Student: Which surface of the target does the binder cover?

Tutor: A mostly helical face of a DUF1878 domain-containing protein from Bacillaceae, mixing acidic and hydrophobic side chains. The binder, a nanobody, meets it with both CDR loops and framework. Every effect on binding here is a computed judgement of a predicted structure, not a measurement.

Student: The target sequence is: MKQSAMEQRIAELEETVDYLLFRQELLFSNTSIDRVLYEYGIKREQYDRIILLMTDYEESIVEKKSVNHYAFEEAIYGIVPEQAGNHQFAEYLTRVFWENDCCQNVFKELYAMELYSL

The starting nanobody is: QVQLVESGGGVVQAGGSLRLSCAASGSTSNIYSMAWYRQAPGNVRRLVAAIFTGTGLINYEDSVRGRFTISRDNAENTVSLQMNSLKPEDTAIYYCNVLQTRGGISDYKVSWGQGTQVTVSS

Structure prediction before any mutation:
């Protein structure tokens, strides 16, 4: 077995183990964000990148700068290509962030929240 | 709860280097990530670099990739940003950012430092 083929197989196994450990953590914690991450098979690194994206958009909205809904969803699809074009996924993900008081202005601004009392 | 103190900012000429440091103190348990953001005049605060404790993921804004290096000292809860080959467009207030989890990875709190000014003259 060639050294590079073995190194690639080990890397693939390590990625799979990390994914399974992440799913176990989500089941244990069981917040509404965790359920969306679990249901859509989100990997740990994808979640990290989603946090960075949500934070950037939250900062823009708090500073009252315009944000682009289409660009936001395209950025989500770039992070989670398995869900490319899935508007419902992008909305649900953003809504559960709002429900957990995380970057909550993103959902309010981009999805035109109605009937939510605060 | 957590206190973040940035240091290392200043005025340098284009092509120069600076090293920013951010020390976290107080309630420093369960740090999920540490990051640097910057805010240029008339713009919003934007990510520059982030480092995640669990994954070890390091993320850089495209314009700083290869010039800036983020590093973390877990024992001292300090994050540093080595900034090389500085350009006038790097002029901004640089803010330290910390995410801490409670109970679960999706239950987190964000804390910001007060910022340190970096000015790069041409």
């Amino acid at each position: 077995m060639k050294q590079s083929a073995m190194e690639q197989r080990i890397a693939e196994l390590e990625e799979t183990v990390d994914y399974l450990l992440f799913r176990q953590e989500l089941l244990f914690s069981n917040t509404s964000i965790d359920r969306v991450l679990y249901e859509y098979g989100i990997k740990r690194e994808q979640y990290d990148r989603i946090i960075l994206l949500m934070t950037d958009y939250e900062e823009s909205i708090v500073e009252k700068k315009s944000v682009n809904h289409y660009a936001f969803e395209e950025a989500i699809y770039g992070i989670v290509p398995e869900q490319a074009g899935n508007h419902q996924f992008a909305e649900y993900l953003t809504r559960v962030f709002w429900e957990n008081d995380c970057c909550q202005n993103v959902f309010k601004e981009l999805y035109a929240m109605e009937l939510y009392s605060l | 709860q957590v206190q973040l103190v940035e240091s290392g900012g200043g005025v340098v000429q284009a092509g120069g280097s600076l090293r920013l440091s951010c020390a976290a103190s107080g309630s420093t348990s369960n740090i999920y990530s540490m990051a640097w953001y910057r805010q240029a005049p008339g713009n919003v605060r934007r990510l520059v670099a982030a480092i995640f404790t669990g994954t070890g993921l390091i993320n850089y804004e495209d314009s700083v990739r290869g010039r800036f290096t983020i590093s973390r000292d877990n024992a001292e809860n300090t994050v540093s940003l080595q900034m090389n080959s500085l350009k006038p467009e790097d002029t901004a207030i640089y803010y330290c950012n910390v995410l801490q989890t409670r109970g679960g990875i999706s239950d987190y709190k964000v804390s910001w430092g007060q910022g340190t000014q970096v000015t790069v003259s041409s």

Numbering runs sequentially along each chain, without an antibody scheme. In the binder's CDR2, A50 rests on target L52, and F52 on target D48 and L52. If we make A50->F/F52->H, do we lose affinity?

Tutor: Yes, predicted affinity falls sharply, and no reliable pose emerges. A bulky residue at 50 may crowd L52, or histidine may cover it poorly; this round cannot separate the two.

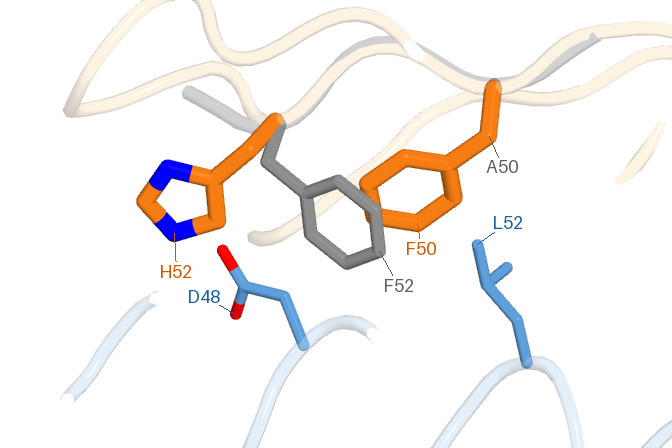
A50->F/F52->H laid onto the earlier pose near D48 and L52, with old side chains gray, new ones orange and target residues blue. Only one of the repeated predictions is pictured each time, with dashes for its possible hydrogen bonds; only those that persist from model to model count as bonds in the text.

Student: In CDR3, S106 hydrogen-bonds to target T31 and D34 and touches I33, while Y108 lies against target C102. Does S106->T/Y108->N compromise recognition?

Tutor: No, predicted recognition is about the same, so the start remains the running best. T106 keeps serine's bonds and N108 bonds to target Y47, but binder I105 loses its backbone bond to Y47. The gains and losses may cancel.

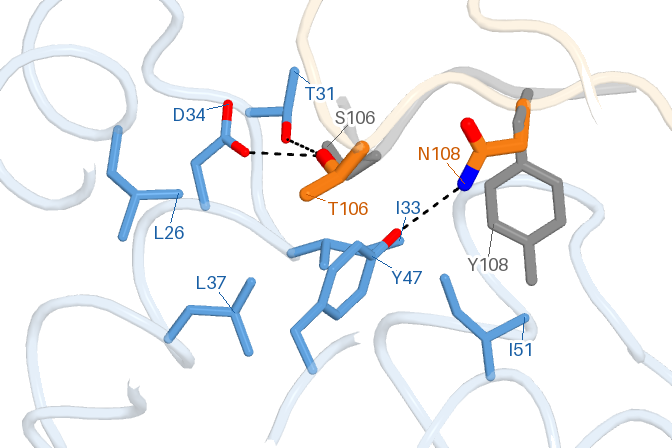
S106->T/Y108->N near target T31, I33, D34 and Y47.

Student: Besides that backbone bond, binder I105 nestles against target F22, L26 and Y47. Does I105->L sacrifice binding strength?

Tutor: Yes, predicted strength drops heavily, with no dependable pose. Leucine is equally hydrophobic but branches farther from the backbone, so this patch probably selects for shape.

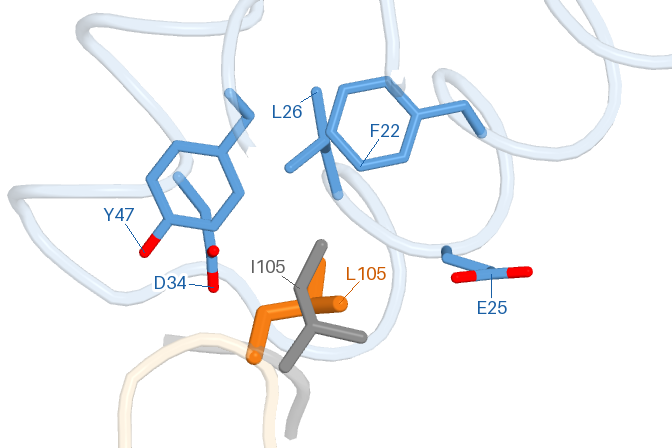
I105->L beside target F22, L26 and Y47.

Student: CDR3's D107 has no steady contact, and Y108 touches target C102. How would D107->S/Y108->Q change engagement?

Tutor: It strengthens modelled engagement, and this becomes the running best. S107 grazes target T31, Q108 hydrogen-bonds to Y47, and binder R46 gains a salt bridge with target D56, although A50's contact and I105's backbone bond go. Shedding a negative charge near an acidic surface may help, but neither substitution is tested alone.

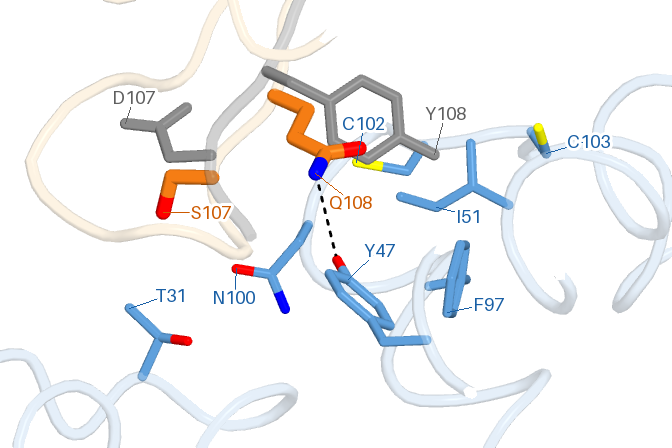
D107->S/Y108->Q near target T31, Y47 and C102.

Student: Binder F52 covers target D48 and L52, while S107 only brushes T31. Does F52->V/S107->T cost affinity?

Tutor: Yes, the predicted loss is large, and the pose becomes uncertain. Valine may be too short to replace the ring, though threonine could also contribute.

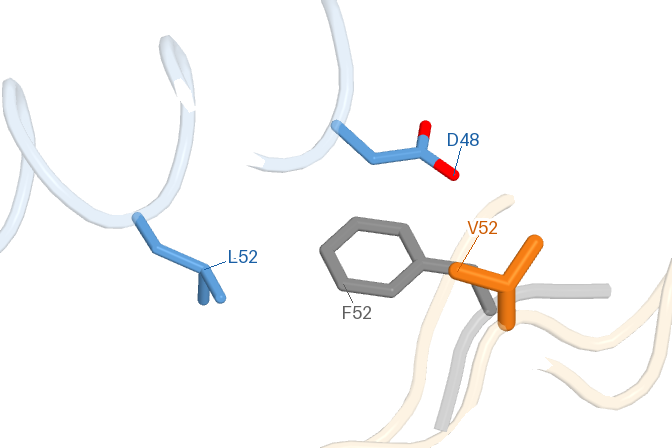
F52->V laid onto the earlier pose, by target D48 and L52.

Student: Binder S106 still bonds to target T31 and D34, next to I33. Does S106->H compromise recognition?

Tutor: Yes, badly: the prediction finds no convincing pose. A ring probably needs more room than this site offers.

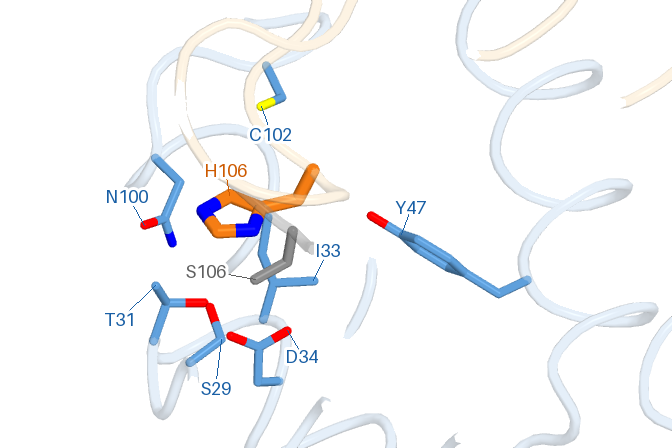
S106->H among target T31, I33, D34 and Y47.

Student: In CDR2, F52 lies on target D48 and L52, while T55 bonds to D48 and touches R44 and E45. Does F52->H/T55->H sacrifice strength?

Tutor: Yes, computed strength is far lower, again without a settled pose. The pair removes a hydrophobic ring and a hydroxyl partner for D48, and either loss could matter.

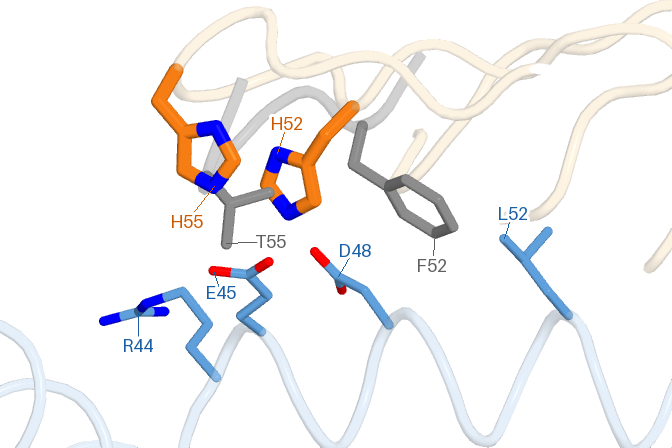
F52->H/T55->H laid onto the earlier pose, by target R44, E45, D48 and L52.

Student: How would S106->G change engagement, given that serine's contacts with target T31, I33 and D34?

Tutor: It strengthens predicted engagement, giving a new running best. G106 bonds to D34 through its backbone, and neighbouring I105 gains packing against target E25 and Y47. Dropping the side chain seems to let the loop settle closer.

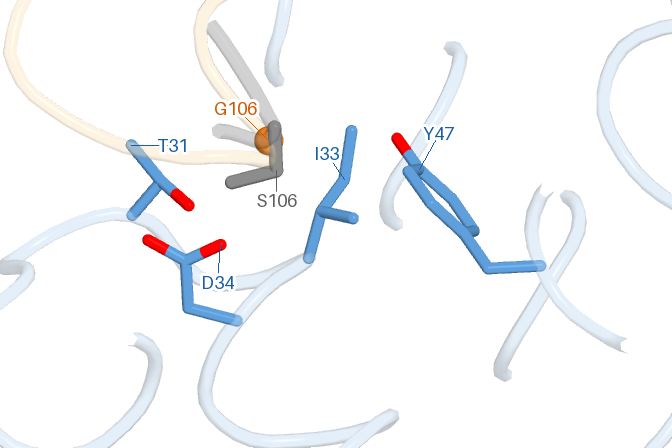
S106->G near target T31, I33, D34 and Y47.

Student: So binder G106 holds target D34 by its backbone. With G106->L, do we lose affinity?

Tutor: Yes, expected affinity falls steeply. L106 touches target I33 and Y47, but the D34 bond disappears. Added hydrophobic contact apparently cannot repay the loss of a close polar fit.

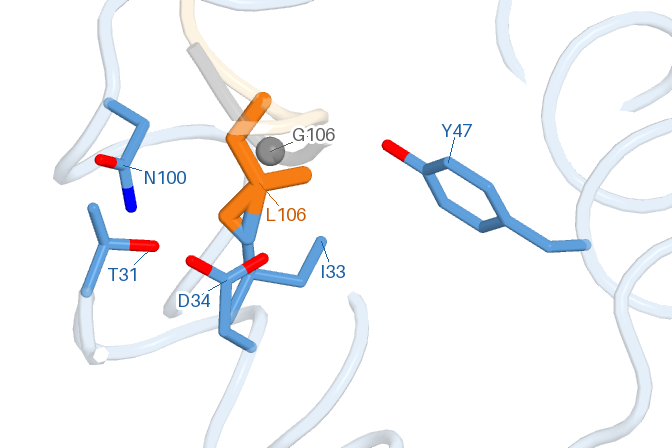
G106->L near target I33, D34 and Y47.

Student: Take binder F52, over target D48 and L52, and S107, at the edge of T31. Does F52->L/S107->Q compromise recognition?

Tutor: Yes, modelled recognition suffers greatly, with no trustworthy pose. Even a sizeable aliphatic residue may not replace the flat ring, although glutamine could share the blame.

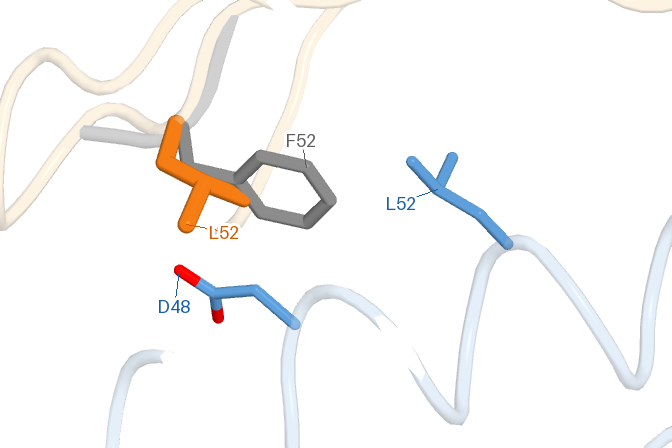
F52->L laid onto the earlier pose, by target D48 and L52.

Student: CDR2's L57 lies across target E45, D48 and R49, and CDR3's L99 touches target I51. Does L57->F/L99->P sacrifice strength?

Tutor: Yes, a great deal in the prediction, which cannot place the binder reliably. Proline might distort the base of CDR3, or phenylalanine might fit poorly among the charged side chains.

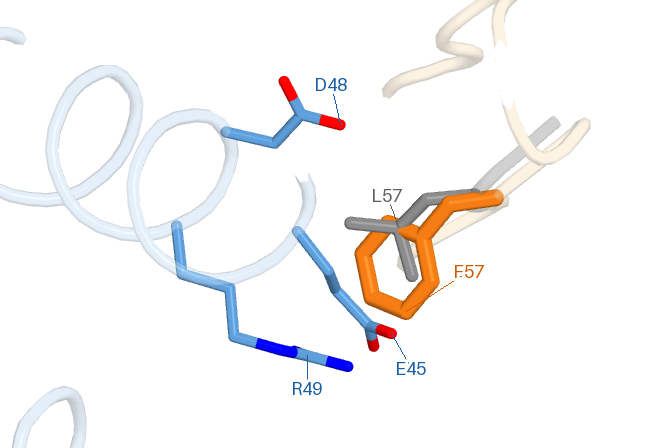
L57->F laid onto the earlier pose, by target E45, D48 and R49.

Student: Binder L57 has those same contacts, and G106 its bond to target D34. What does L57->Y/G106->I do to engagement?

Tutor: Computed engagement is much weaker. Y57 retains D48 and R49 but not E45. I106 touches T31, I33, D34 and Y47 without the hydrogen bond, and binder T55 and I105 lose target E45 and E25 respectively. Bulk at 106 is a plausible culprit, given leucine's result, but tyrosine is not cleared.

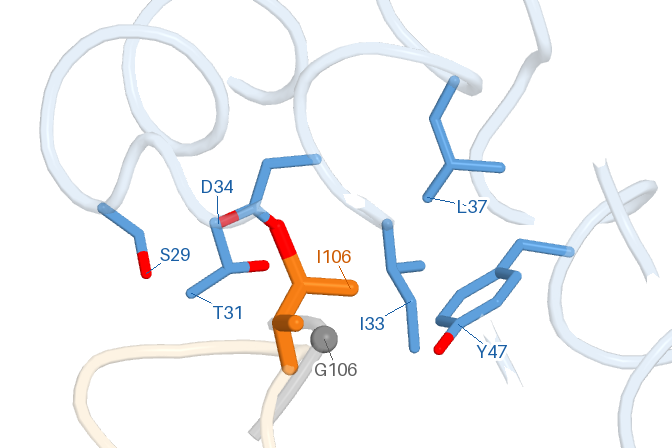
G106->I among target T31, I33, D34 and Y47.

Student: CDR1's Y32 sits against target Y47, D48 and I51 and bonds to D48, while S107 skims T31. Do we lose affinity with Y32->N/S107->Q?

Tutor: Yes, predicted affinity plunges, leaving no clear pose. Asparagine can hydrogen-bond but lacks tyrosine's broad surface. Still, Q107 also appeared in an earlier poor variant, so the cause is ambiguous.

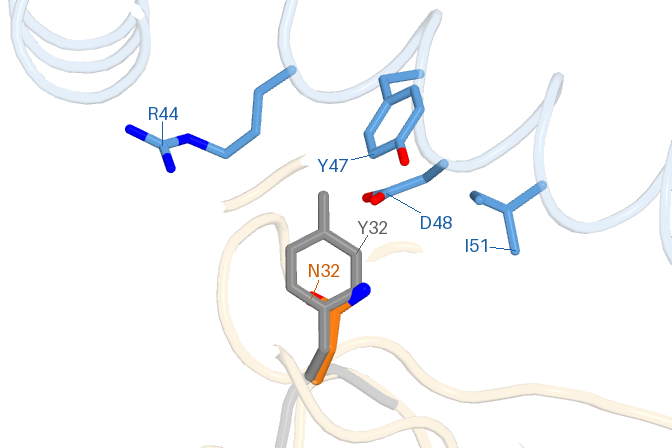
Y32->N near target Y47, D48 and I51.

Student: Does Y32->H/L57->R compromise recognition? Binder Y32 spans target Y47, D48 and I51, and L57 spans E45, D48 and R49.

Tutor: Yes, predicted recognition is severely compromised. H32 keeps only the D48 bond, and R57 only the E45 contact. The pose shifts: the framework gains bonds to target D56 and E63, but binder R46 loses its salt bridge. The new polar contacts seem not to offset the lost packing.

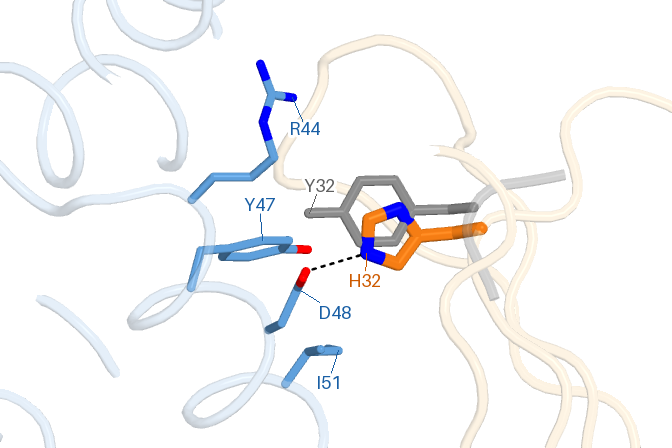
Y32->H near target Y47, D48 and I51.

Student: Binder I105 now contacts target F22, E25, L26 and Y47, beside G106's bond to D34. Does I105->L/G106->I sacrifice strength?

Tutor: Yes, modelled strength is far lower. L105 keeps just F22 and L26, I106 makes only glancing contacts, and binder Q108 loses its bond to Y47. The loop appears less well seated, consistent with the earlier rounds involving either substitution.

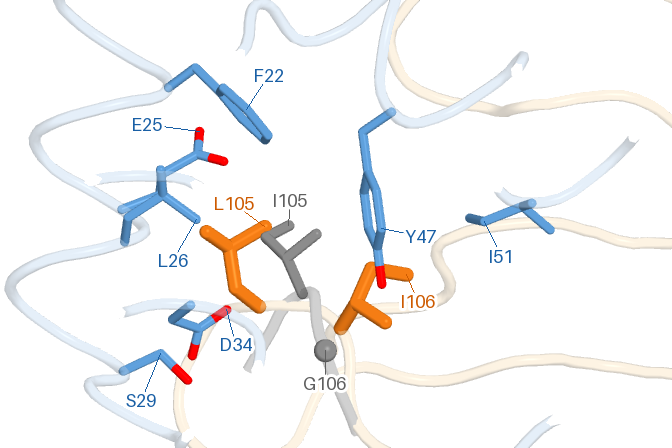
I105->L/G106->I near target F22, L26, D34 and Y47.

Student: CDR1's T28 has no steady contact, and I105 occupies the patch of target F22, E25, L26 and Y47. How would T28->I/I105->P change engagement?

Tutor: It strengthens predicted engagement, so both substitutions enter the running best. P105 keeps all that packing and regains the backbone bond to Y47, while I28 makes no steady contact. Proline may hold the loop in a suitable shape, though its effect is not isolated.

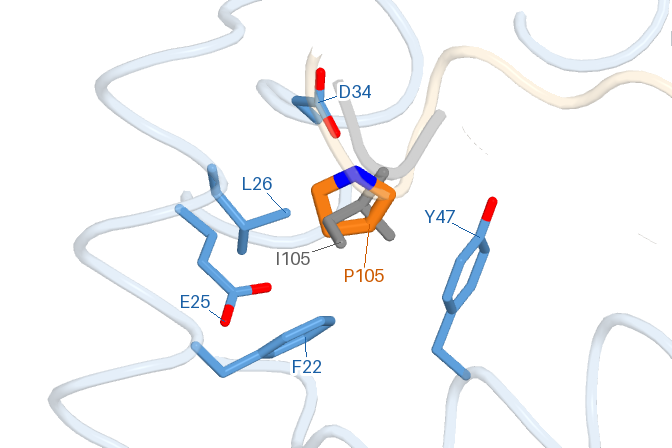
I105->P against target F22, E25, L26 and Y47.

Student: Which design is best overall?

Tutor: That one, carrying T28->I/I105->P/S106->G/D107->S/Y108->Q. It is predicted to bind far better than the start, with a confidently modelled interface.

Its sequence is: QVQLVESGGGVVQAGGSLRLSCAASGSISNIYSMAWYRQAPGNVRRLVAAIFTGTGLINYEDSVRGRFTISRDNAENTVSLQMNSLKPEDTAIYYCNVLQTRGGPGSQKVSWGQGTQVTVSS

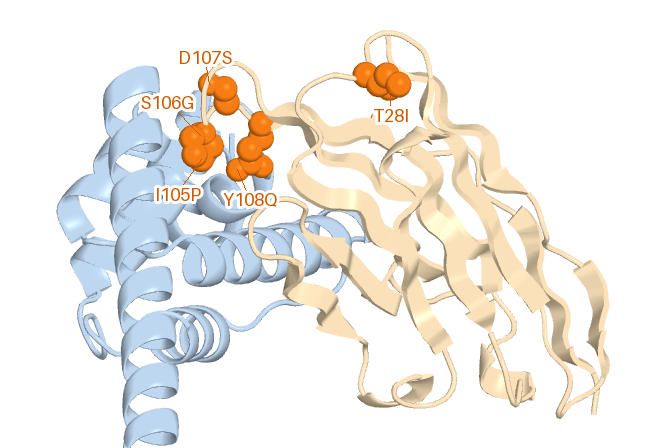
The final complex, with the target pale blue, the binder pale orange and side chains that differ from the start as orange spheres.

Student: What does this target want from a binder?

Tutor: The predictions favor a compact, closely seated CDR3: proline or isoleucine at 105 against target F22, L26 and Y47, and glycine at 106 offering its backbone to D34. Serine at 107 with glutamine at 108, which bonds to Y47, is favored as a pair.

On the target stretch from R44 to L52, they favor keeping the binder's aromatic Y32 and F52, hydroxyl-bearing T55 and aliphatic L57 and L99, although these were only ever changed in pairs. The framework, never substituted, adds salt bridges from binder R45 and R46 to target E59 and D56.

They disfavor leucine at 105, bulky residues at 106 and, more tentatively, giving up the aromatic packing at 32 or 52 for smaller or more polar side chains.